# Side-chain chemistry at an antibody interface with a DUF7041 domain

The site on this arthropod DUF7041 domain-containing protein posed a mixed chemical problem. Its largely helical surface placed nonpolar side chains, which favor burial, among lysines and other polar groups, which are costly to remove from water.

Target sequence: MKEPSDSSDGKAVSHFEVSRIAVKVPPFWRENPAIWFLQLESQFITNGIVQDSTKYHTVVASVETEILSQVSDIITSPPNNDMYKTLKKRLINIFSDSEERRLKKLLQDA

Starting antibody Fv: VH: EVQLVQSGAEVKKPGESLRISCKGSGYSFTDDDISWVRQMPGKGLEWMGRIDPGNSGTNYSPSFQGHVTLSADKSISTAYLQWSSLKASDTAIYYCARLDFEPVYTLDSWGQGTLVTVSS VL: DIQMTQSPSSLSASVGDRVTITCRASQSIYLGLNWYQQKPGKAPKLLIYAAFLLHSGVPSRFSGRLSGTDFTLTISSLQPEDFATYYCQQIFSSSGTFGQGTKVEIK

Folding the sequences together gives this model.
Amino acid sequence: MKEPSDSSDGKAVSHFEVSRIAVKVPPFWRENPAIWFLQLESQFITNGIVQDSTKYHTVVASVETEILSQVSDIITSPPNNDMYKTLKKRLINIFSDSEERRLKKLLQDA
Amino acid sequence: EVQLVQSGAEVKKPGESLRISCKGSGYSFTDDDISWVRQMPGKGLEWMGRIDPGNSGTNYSPSFQGHVTLSADKSISTAYLQWSSLKASDTAIYYCARLDFEPVYTLDSWGQGTLVTVSS
Amino acid sequence: DIQMTQSPSSLSASVGDRVTITCRASQSIYLGLNWYQQKPGKAPKLLIYAAFLLHSGVPSRFSGRLSGTDFTLTISSLQPEDFATYYCQQIFSSSGTFGQGTKVEIK
Repeated sequence: MKEPSDSSDGKAVSHFEVSRIAVKVPPFWRENPAIWFLQLESQFITNGIVQDSTKYHTVVASVETEILSQVSDIITSPPNNDMYKTLKKRLINIFSDSEERRLKKLLQDA
Repeated sequence: EVQLVQSGAEVKKPGESLRISCKGSGYSFTDDDISWVRQMPGKGLEWMGRIDPGNSGTNYSPSFQGHVTLSADKSISTAYLQWSSLKASDTAIYYCARLDFEPVYTLDSWGQGTLVTVSS
Repeated sequence: DIQMTQSPSSLSASVGDRVTITCRASQSIYLGLNWYQQKPGKAPKLLIYAAFLLHSGVPSRFSGRLSGTDFTLTISSLQPEDFATYYCQQIFSSSGTFGQGTKVEIK
């Protein structure tokens, strides 16, 4: 049924499955997570994905375990609201400027 | 509605100290960073730096590192831009803006600007 | 440092004209570019993010495109409220660099 607002959405699994088919998640870009999130969000927009929880679970399902271990507090105890924004901000802050910081640290230590 | 309200215009002399403020409302203040942007008379926009009000973490533009200090008091939802010793070249309008993470790194809400005039 | 070179620095146009403004990045920034509008005496406003996505409430006459390191903002039919200065900003690095601005004036 095309554009069924109610019946095709009967379960969260159905909605998540449609979103997963349409969204091709690239590998997480440790060196520039901000751009990685922009690329992902372009796909959310073009595929009509608007729910915070769907975006959150897409990231959790797509990102490597090593990276998720650095945000395990969010994963094990997600906030009641803004789960995606919270996870996004944390991942960006953990990995942003790491290349710049690494180069600056090498110059200082040399 | 997200609002950023800045302190009023200042007239100062070279060598004086100054702190201007930016009070946020209509959102959780610690959820987003505050960026500061300078606009010199008749000139374009210059990014100065940003502060995370939740942990007071800062990032400065290299052009402003060591010249200004960013701080925040999350208990009153207020960010600050501070000079210990003003120069005449600091004459400008200073904007604060919310650095949103949805979408990433957008300045989606701006304060009204604070005119700082530094002259002998 | 990533430099953003904006052109032209100013232009004159009439209501109804199609206006195109260009920013060039000194290196690849992927889609990491925002566009802002600033009217005299006012704070800037976000127009476009991720090079081509319209911010909420922005009229559809505004559009953005990218090709390599070249980014364009187009106003398909200029309106009286569109006379302003426009800035691009790269967000590829955390130190976000603005272009120098393009002033759009009434002919």

Every structure was computed, and every binding outcome was inferred from those models without measurement. Binder residues are marked HC (heavy chain) or LC (light chain) and numbered sequentially along each chain; unmarked residues belong to the target.

## 1. LC Y30H and LC L53R

With LC Y30H and LC L53R, the binder was expected to bind more tightly than the starting design. In CDR-L1, histidine lay against target Trp29 and Ile35, as tyrosine had. In CDR-L2, arginine preserved the packing against Ile45 and added a hydrogen bond to Ser42. Its aliphatic stem and polar tip plausibly suited these neighbors, although neither mutation was tested alone. This mutant became the current lead.

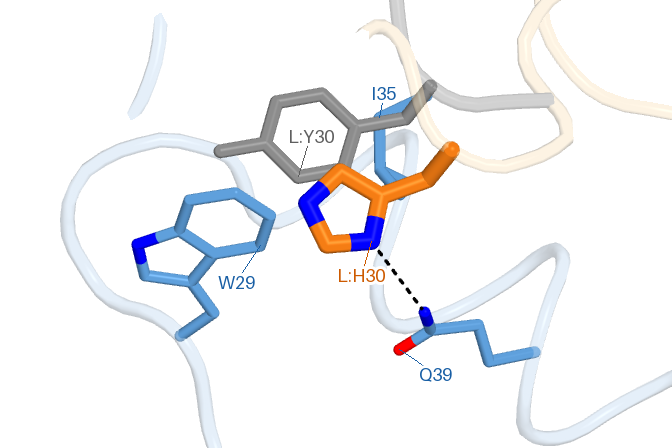
LC Y30H near Trp29, Ile35 and Gln39, with the old side chain gray, the new one orange and target residues blue. Here and below, any dashes link polar atoms that lie close in one sampled model; the text follows the consensus of the predictions, so the two can differ.

## 2. HC R50P and HC Y105W

The mutant carrying HC R50P and HC Y105W was a weaker predicted binder than the current lead. Tryptophan in CDR-H3 covered Ala34 and Ile92 as tyrosine had, and neither residue at HC 50 engaged the target steadily. Although LC Arg53 gained hydrogen bonds, the salt bridge from HC Asp100 to Lys85 disappeared. Proline in CDR-H2 or the larger ring may have disturbed it indirectly.

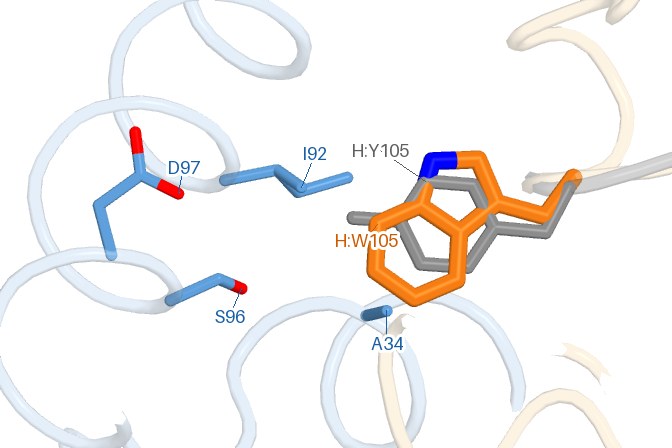
HC Y105W near target Ala34, Ile92, Ser96 and Asp97.

## 3. HC R50K and LC I91V

With HC R50K and LC I91V, the binder ranked below the current lead in predicted affinity. HC 50 still lacked a stable target contact, and valine in CDR-L3 grazed Ile35 and Leu38 as isoleucine had. The binder shifted on the target, but the local contacts did not explain the loss.

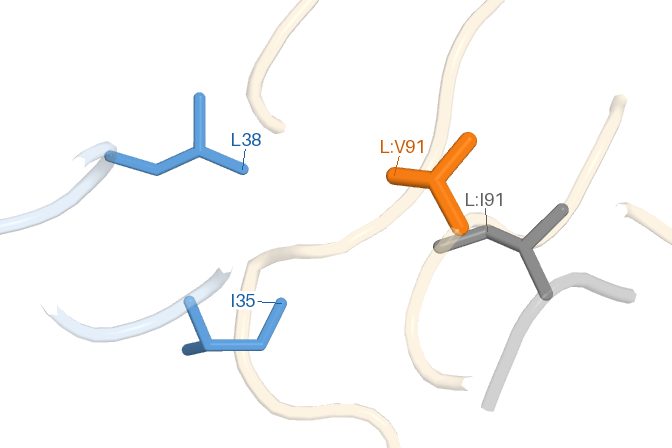
LC I91V beside target Ile35 and Leu38.

## 4. HC F101Y

As a result of HC F101Y, predicted affinity increased. This CDR-H3 residue kept its backbone hydrogen bond to Lys88 and its packing against Lys89 and Ile92, while gaining a hydrogen bond to Asn93. The added hydroxyl probably supplied the benefit, reaching a polar partner without sacrificing the ring, even though HC Val104 lost its packing against Lys88. The mutation was carried forward.

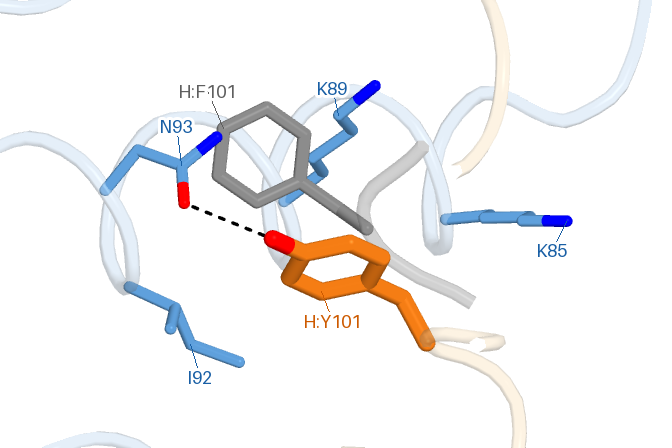
HC F101Y among target Lys85, Lys89, Ile92 and Asn93.

## 5. HC D33Y and LC F52H

With HC D33Y and LC F52H, the binder was expected to bind less tightly than the current lead. LC 52 brushed Ser42 before and after, whereas HC 33 in CDR-H1 exchanged a salt bridge to Lys89 for a hydrogen bond to Asp97. The binder moved, HC Thr30 lost its backbone bond to Lys89, and HC Asp32 and HC Asp100 lost their salt bridges to Lys85. Disrupted lysine pairing seemed the likeliest cause.

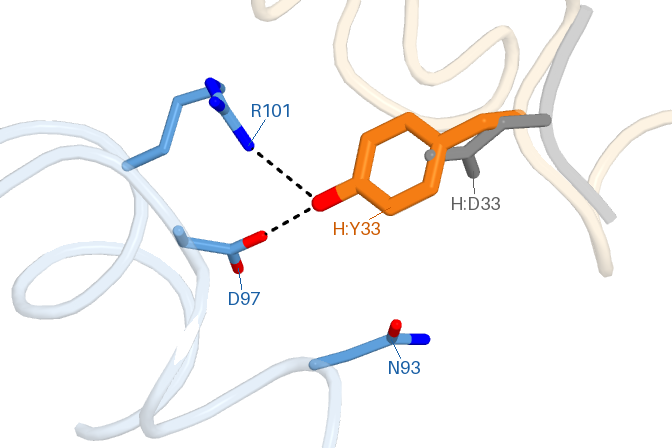
HC D33Y near target Asn93, Asp97 and Arg101, with the old binder superposed on the new pose.

## 6. HC D31Q, LC G32S and LC I91V

Combining HC D31Q, LC G32S and LC I91V gave a much weaker predicted binder than the current lead. Previously, the HC Asp31 backbone had bonded to Lys89, while LC Gly32 and LC Ile91 lightly touched Ile35 and Leu38. The mutant could not be placed reliably, so its contacts were unknown and no single mutation could be blamed.

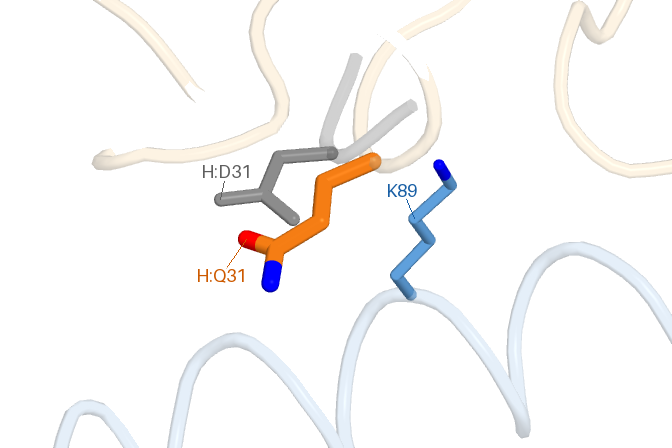
HC D31Q near target Lys89, with the mutant superposed on the earlier pose.

## 7. HC D31Q, HC Y105L and LC F52E

With HC D31Q, HC Y105L and LC F52E, the binder ranked above the current lead in predicted affinity. Glutamine retained the backbone bond to Lys89 and, with its longer reach, hydrogen-bonded to Asp82 and rested against Lys85. A neutral amide plausibly suited that acidic neighbor better than aspartate did.

HC Leu105 only grazed Ala34, giving up tyrosine's packing, and LC Glu52 had no stable partner. Nearby, HC Pro103 gained a backbone bond to Lys88, and HC Val104 traded Ile92 for Phe37. All three mutations were carried forward, their separate contributions unresolved.

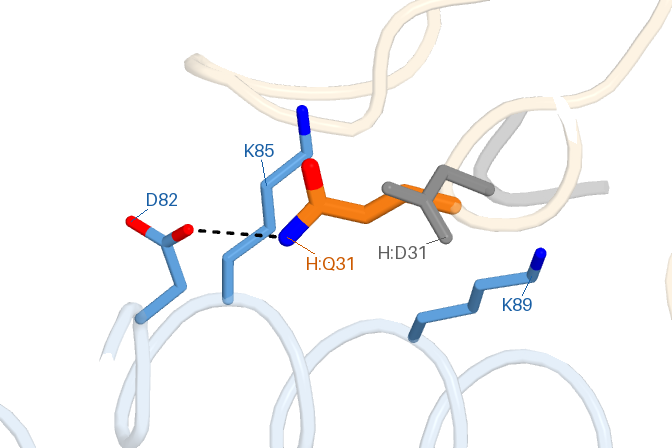
HC D31Q beside target Asp82, Lys85 and Lys89.

## 8. HC D52Q, LC H30L and LC G32W

As a result of HC D52Q, LC H30L and LC G32W, predicted affinity fell sharply, and no dependable complex emerged. The mutations removed a CDR-H2 charge that had paired with Lys89, replaced the ring lying against Trp29 and Ile35, and introduced bulk beside Ile35 and Leu38. Lost pairing, poorer packing and crowding could all have contributed.

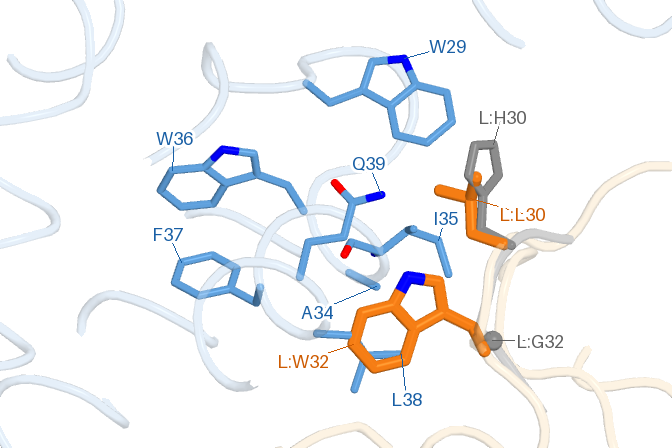
LC G32W and LC H30L near target Trp29, Ile35 and Leu38, superposed on the earlier pose.

## 9. LC Q27Y

With LC Q27Y, the binder was expected to bind about as tightly as the current lead. Neither side chain at this CDR-L1 position contacted the target consistently, which probably explained the indifference. The mutation was not retained.

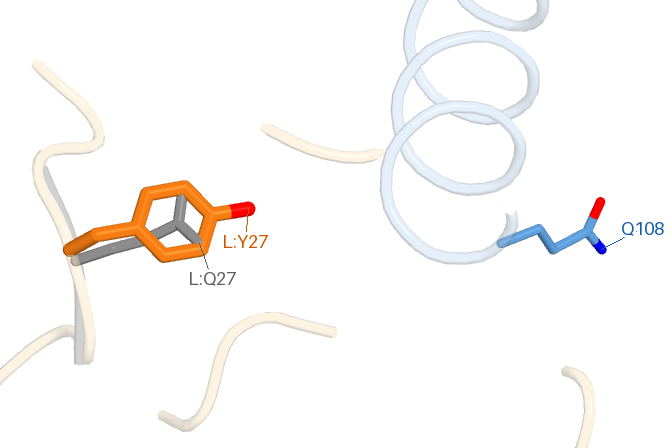
LC Q27Y with target Gln108.

## 10. LC L31D and LC I91L

The LC L31D and LC I91L mutant was a far weaker predicted binder than the current lead. LC Leu31 had packed against Leu38, which LC Ile91 touched lightly. The new arrangement was uncertain, but a carboxylate facing Leu38 would presumably have shed water without finding a compensating partner.

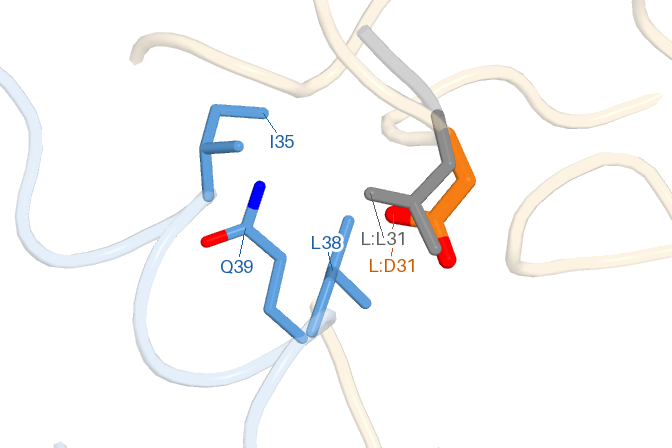
LC L31D near target Ile35, Leu38 and Gln39, superposed on the earlier pose.

## 11. HC Y101F and LC S93R

With HC Y101F and LC S93R, the binder ranked below the current lead in computed affinity. Phenylalanine kept the ring packing but lost the hydrogen bond to Asn93, while arginine, replacing an unengaged serine, merely skimmed Asn32 and Glu100. HC Gln31 also lost its hydrogen bonds and LC Leu31 its packing, despite gains elsewhere. The result agreed with the benefit of the hydroxyl isolated in mutant 4.

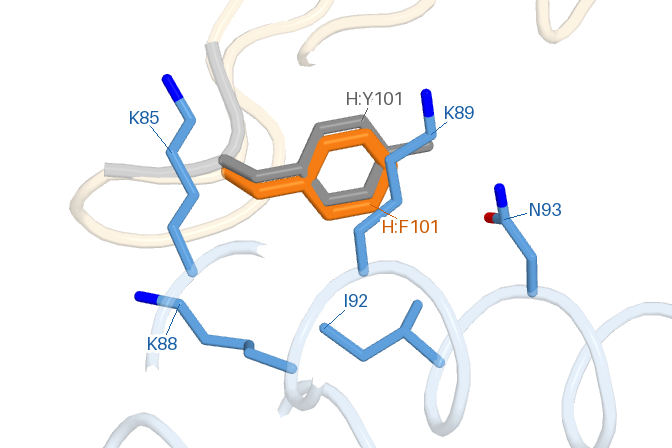
HC Y101F among target Lys85, Lys88, Lys89, Ile92 and Asn93.

## 12. HC P103Y and LC F92Q

As a result of HC P103Y and LC F92Q, modelled affinity decreased. In CDR-L3, LC Phe92 had covered Trp29, Asn32 and Ile35 and bonded to Asn32 through its backbone; glutamine only brushed Asn32. HC Tyr103 lost proline's backbone bond to Lys88, although HC Glu102 gained one. Lost aromatic packing was therefore a plausible, though not isolated, cause.

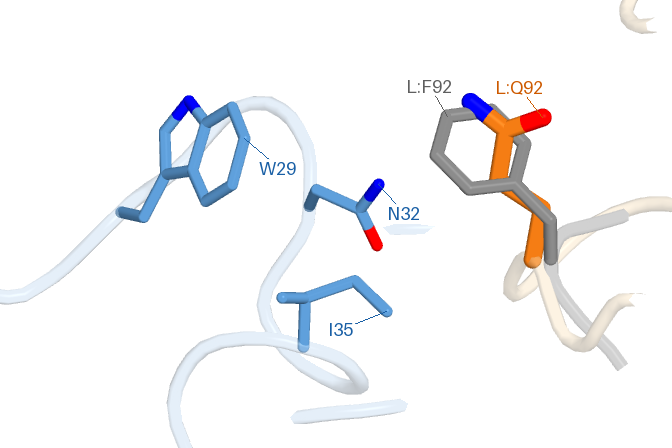
LC F92Q beside target Trp29, Asn32 and Ile35.

## 13. HC D100I and LC G32R

With HC D100I and LC G32R, the binder was expected to bind far less tightly than the current lead. Isoleucine could not preserve the salt bridge to Lys85, and arginine brought bulk and charge where glycine had approached Ile35 and Leu38. Either might have been damaging, but no trustworthy pose was obtained.

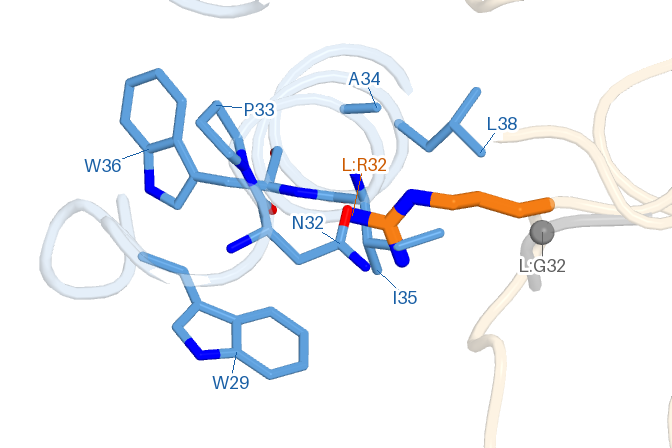
LC G32R near target Trp29, Ile35 and Leu38, superposed on the earlier pose.

## 14. HC P103L and LC F92S

Pairing HC P103L with LC F92S produced a much weaker predicted binder than the current lead. Serine kept only a glancing contact with Asn32, and HC Leu103 lost the backbone bond to Lys88. HC Gln31 also released Asp82, while HC Tyr101 and HC Glu102 ceased packing against Lys85, suggesting that both halves of the interface had loosened.

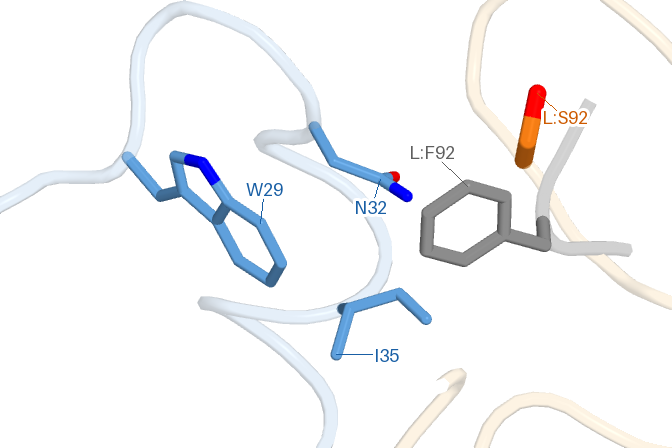
LC F92S beside target Trp29, Asn32 and Ile35.

## 15. HC D32E, HC D100P and LC F92I

With HC D32E, HC D100P and LC F92I, the binder ranked far below the current lead in predicted affinity. Both HC positions lost their salt bridges to Lys85, although glutamate preserved the charge, and HC Asp33 no longer paired with Lys89. LC Ile92 kept the backbone bond to Asn32 but not the ring's packing. New packing elsewhere apparently did not compensate.

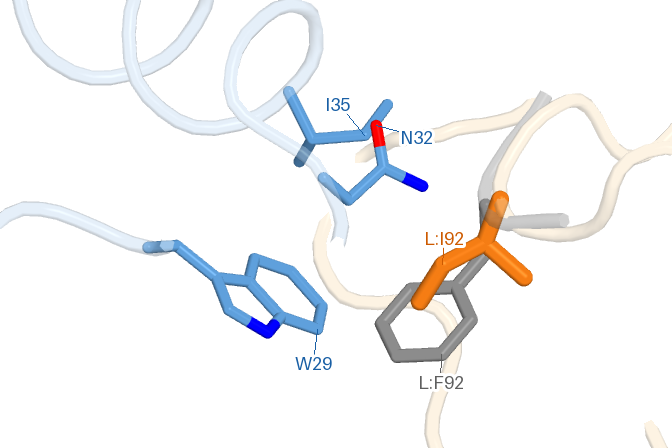
LC F92I near target Trp29, Asn32 and Ile35, with the old binder superposed on the new pose.

## The final design and the preferences of the site

Mutant 7 was the best overall, with far better predicted binding than the starting design. It carried HC D31Q, F101Y and Y105L together with LC Y30H, F52E and L53R.

Final sequence: VH: EVQLVQSGAEVKKPGESLRISCKGSGYSFTQDDISWVRQMPGKGLEWMGRIDPGNSGTNYSPSFQGHVTLSADKSISTAYLQWSSLKASDTAIYYCARLDYEPVLTLDSWGQGTLVTVSS VL: DIQMTQSPSSLSASVGDRVTITCRASQSIHLGLNWYQQKPGKAPKLLIYAAERLHSGVPSRFSGRLSGTDFTLTISSLQPEDFATYYCQQIFSSSGTFGQGTKVEIK

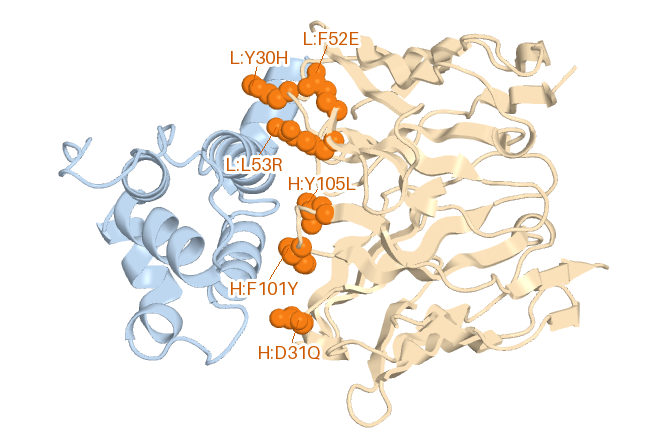
The final complex, with the target pale blue, the binder pale orange and side chains differing from the start as orange spheres.

The predictions favored an acidic heavy-chain surface facing the target lysines: HC Asp32 and HC Asp100 for Lys85, HC Asp33 and HC Asp52 for Lys89, and HC Glu102 for Lys88. Tyrosine at HC 101, combining ring packing with a bond to Asn93, was the only individually isolated gain. Glutamine at HC 31 and arginine at LC 53 similarly combined packing with hydrogen bonding.

Against the nonpolar patch, the models favored rings at LC 30 and LC 92 for Trp29 and Ile35, aliphatic side chains at LC 31 and HC 104 for Leu38, and glycine at LC 32. On the evidence of combined mutations, they argued against removing the lysine-paired aspartates, replacing LC Phe92 or HC Pro103, and placing charge or bulk beside Ile35 and Leu38.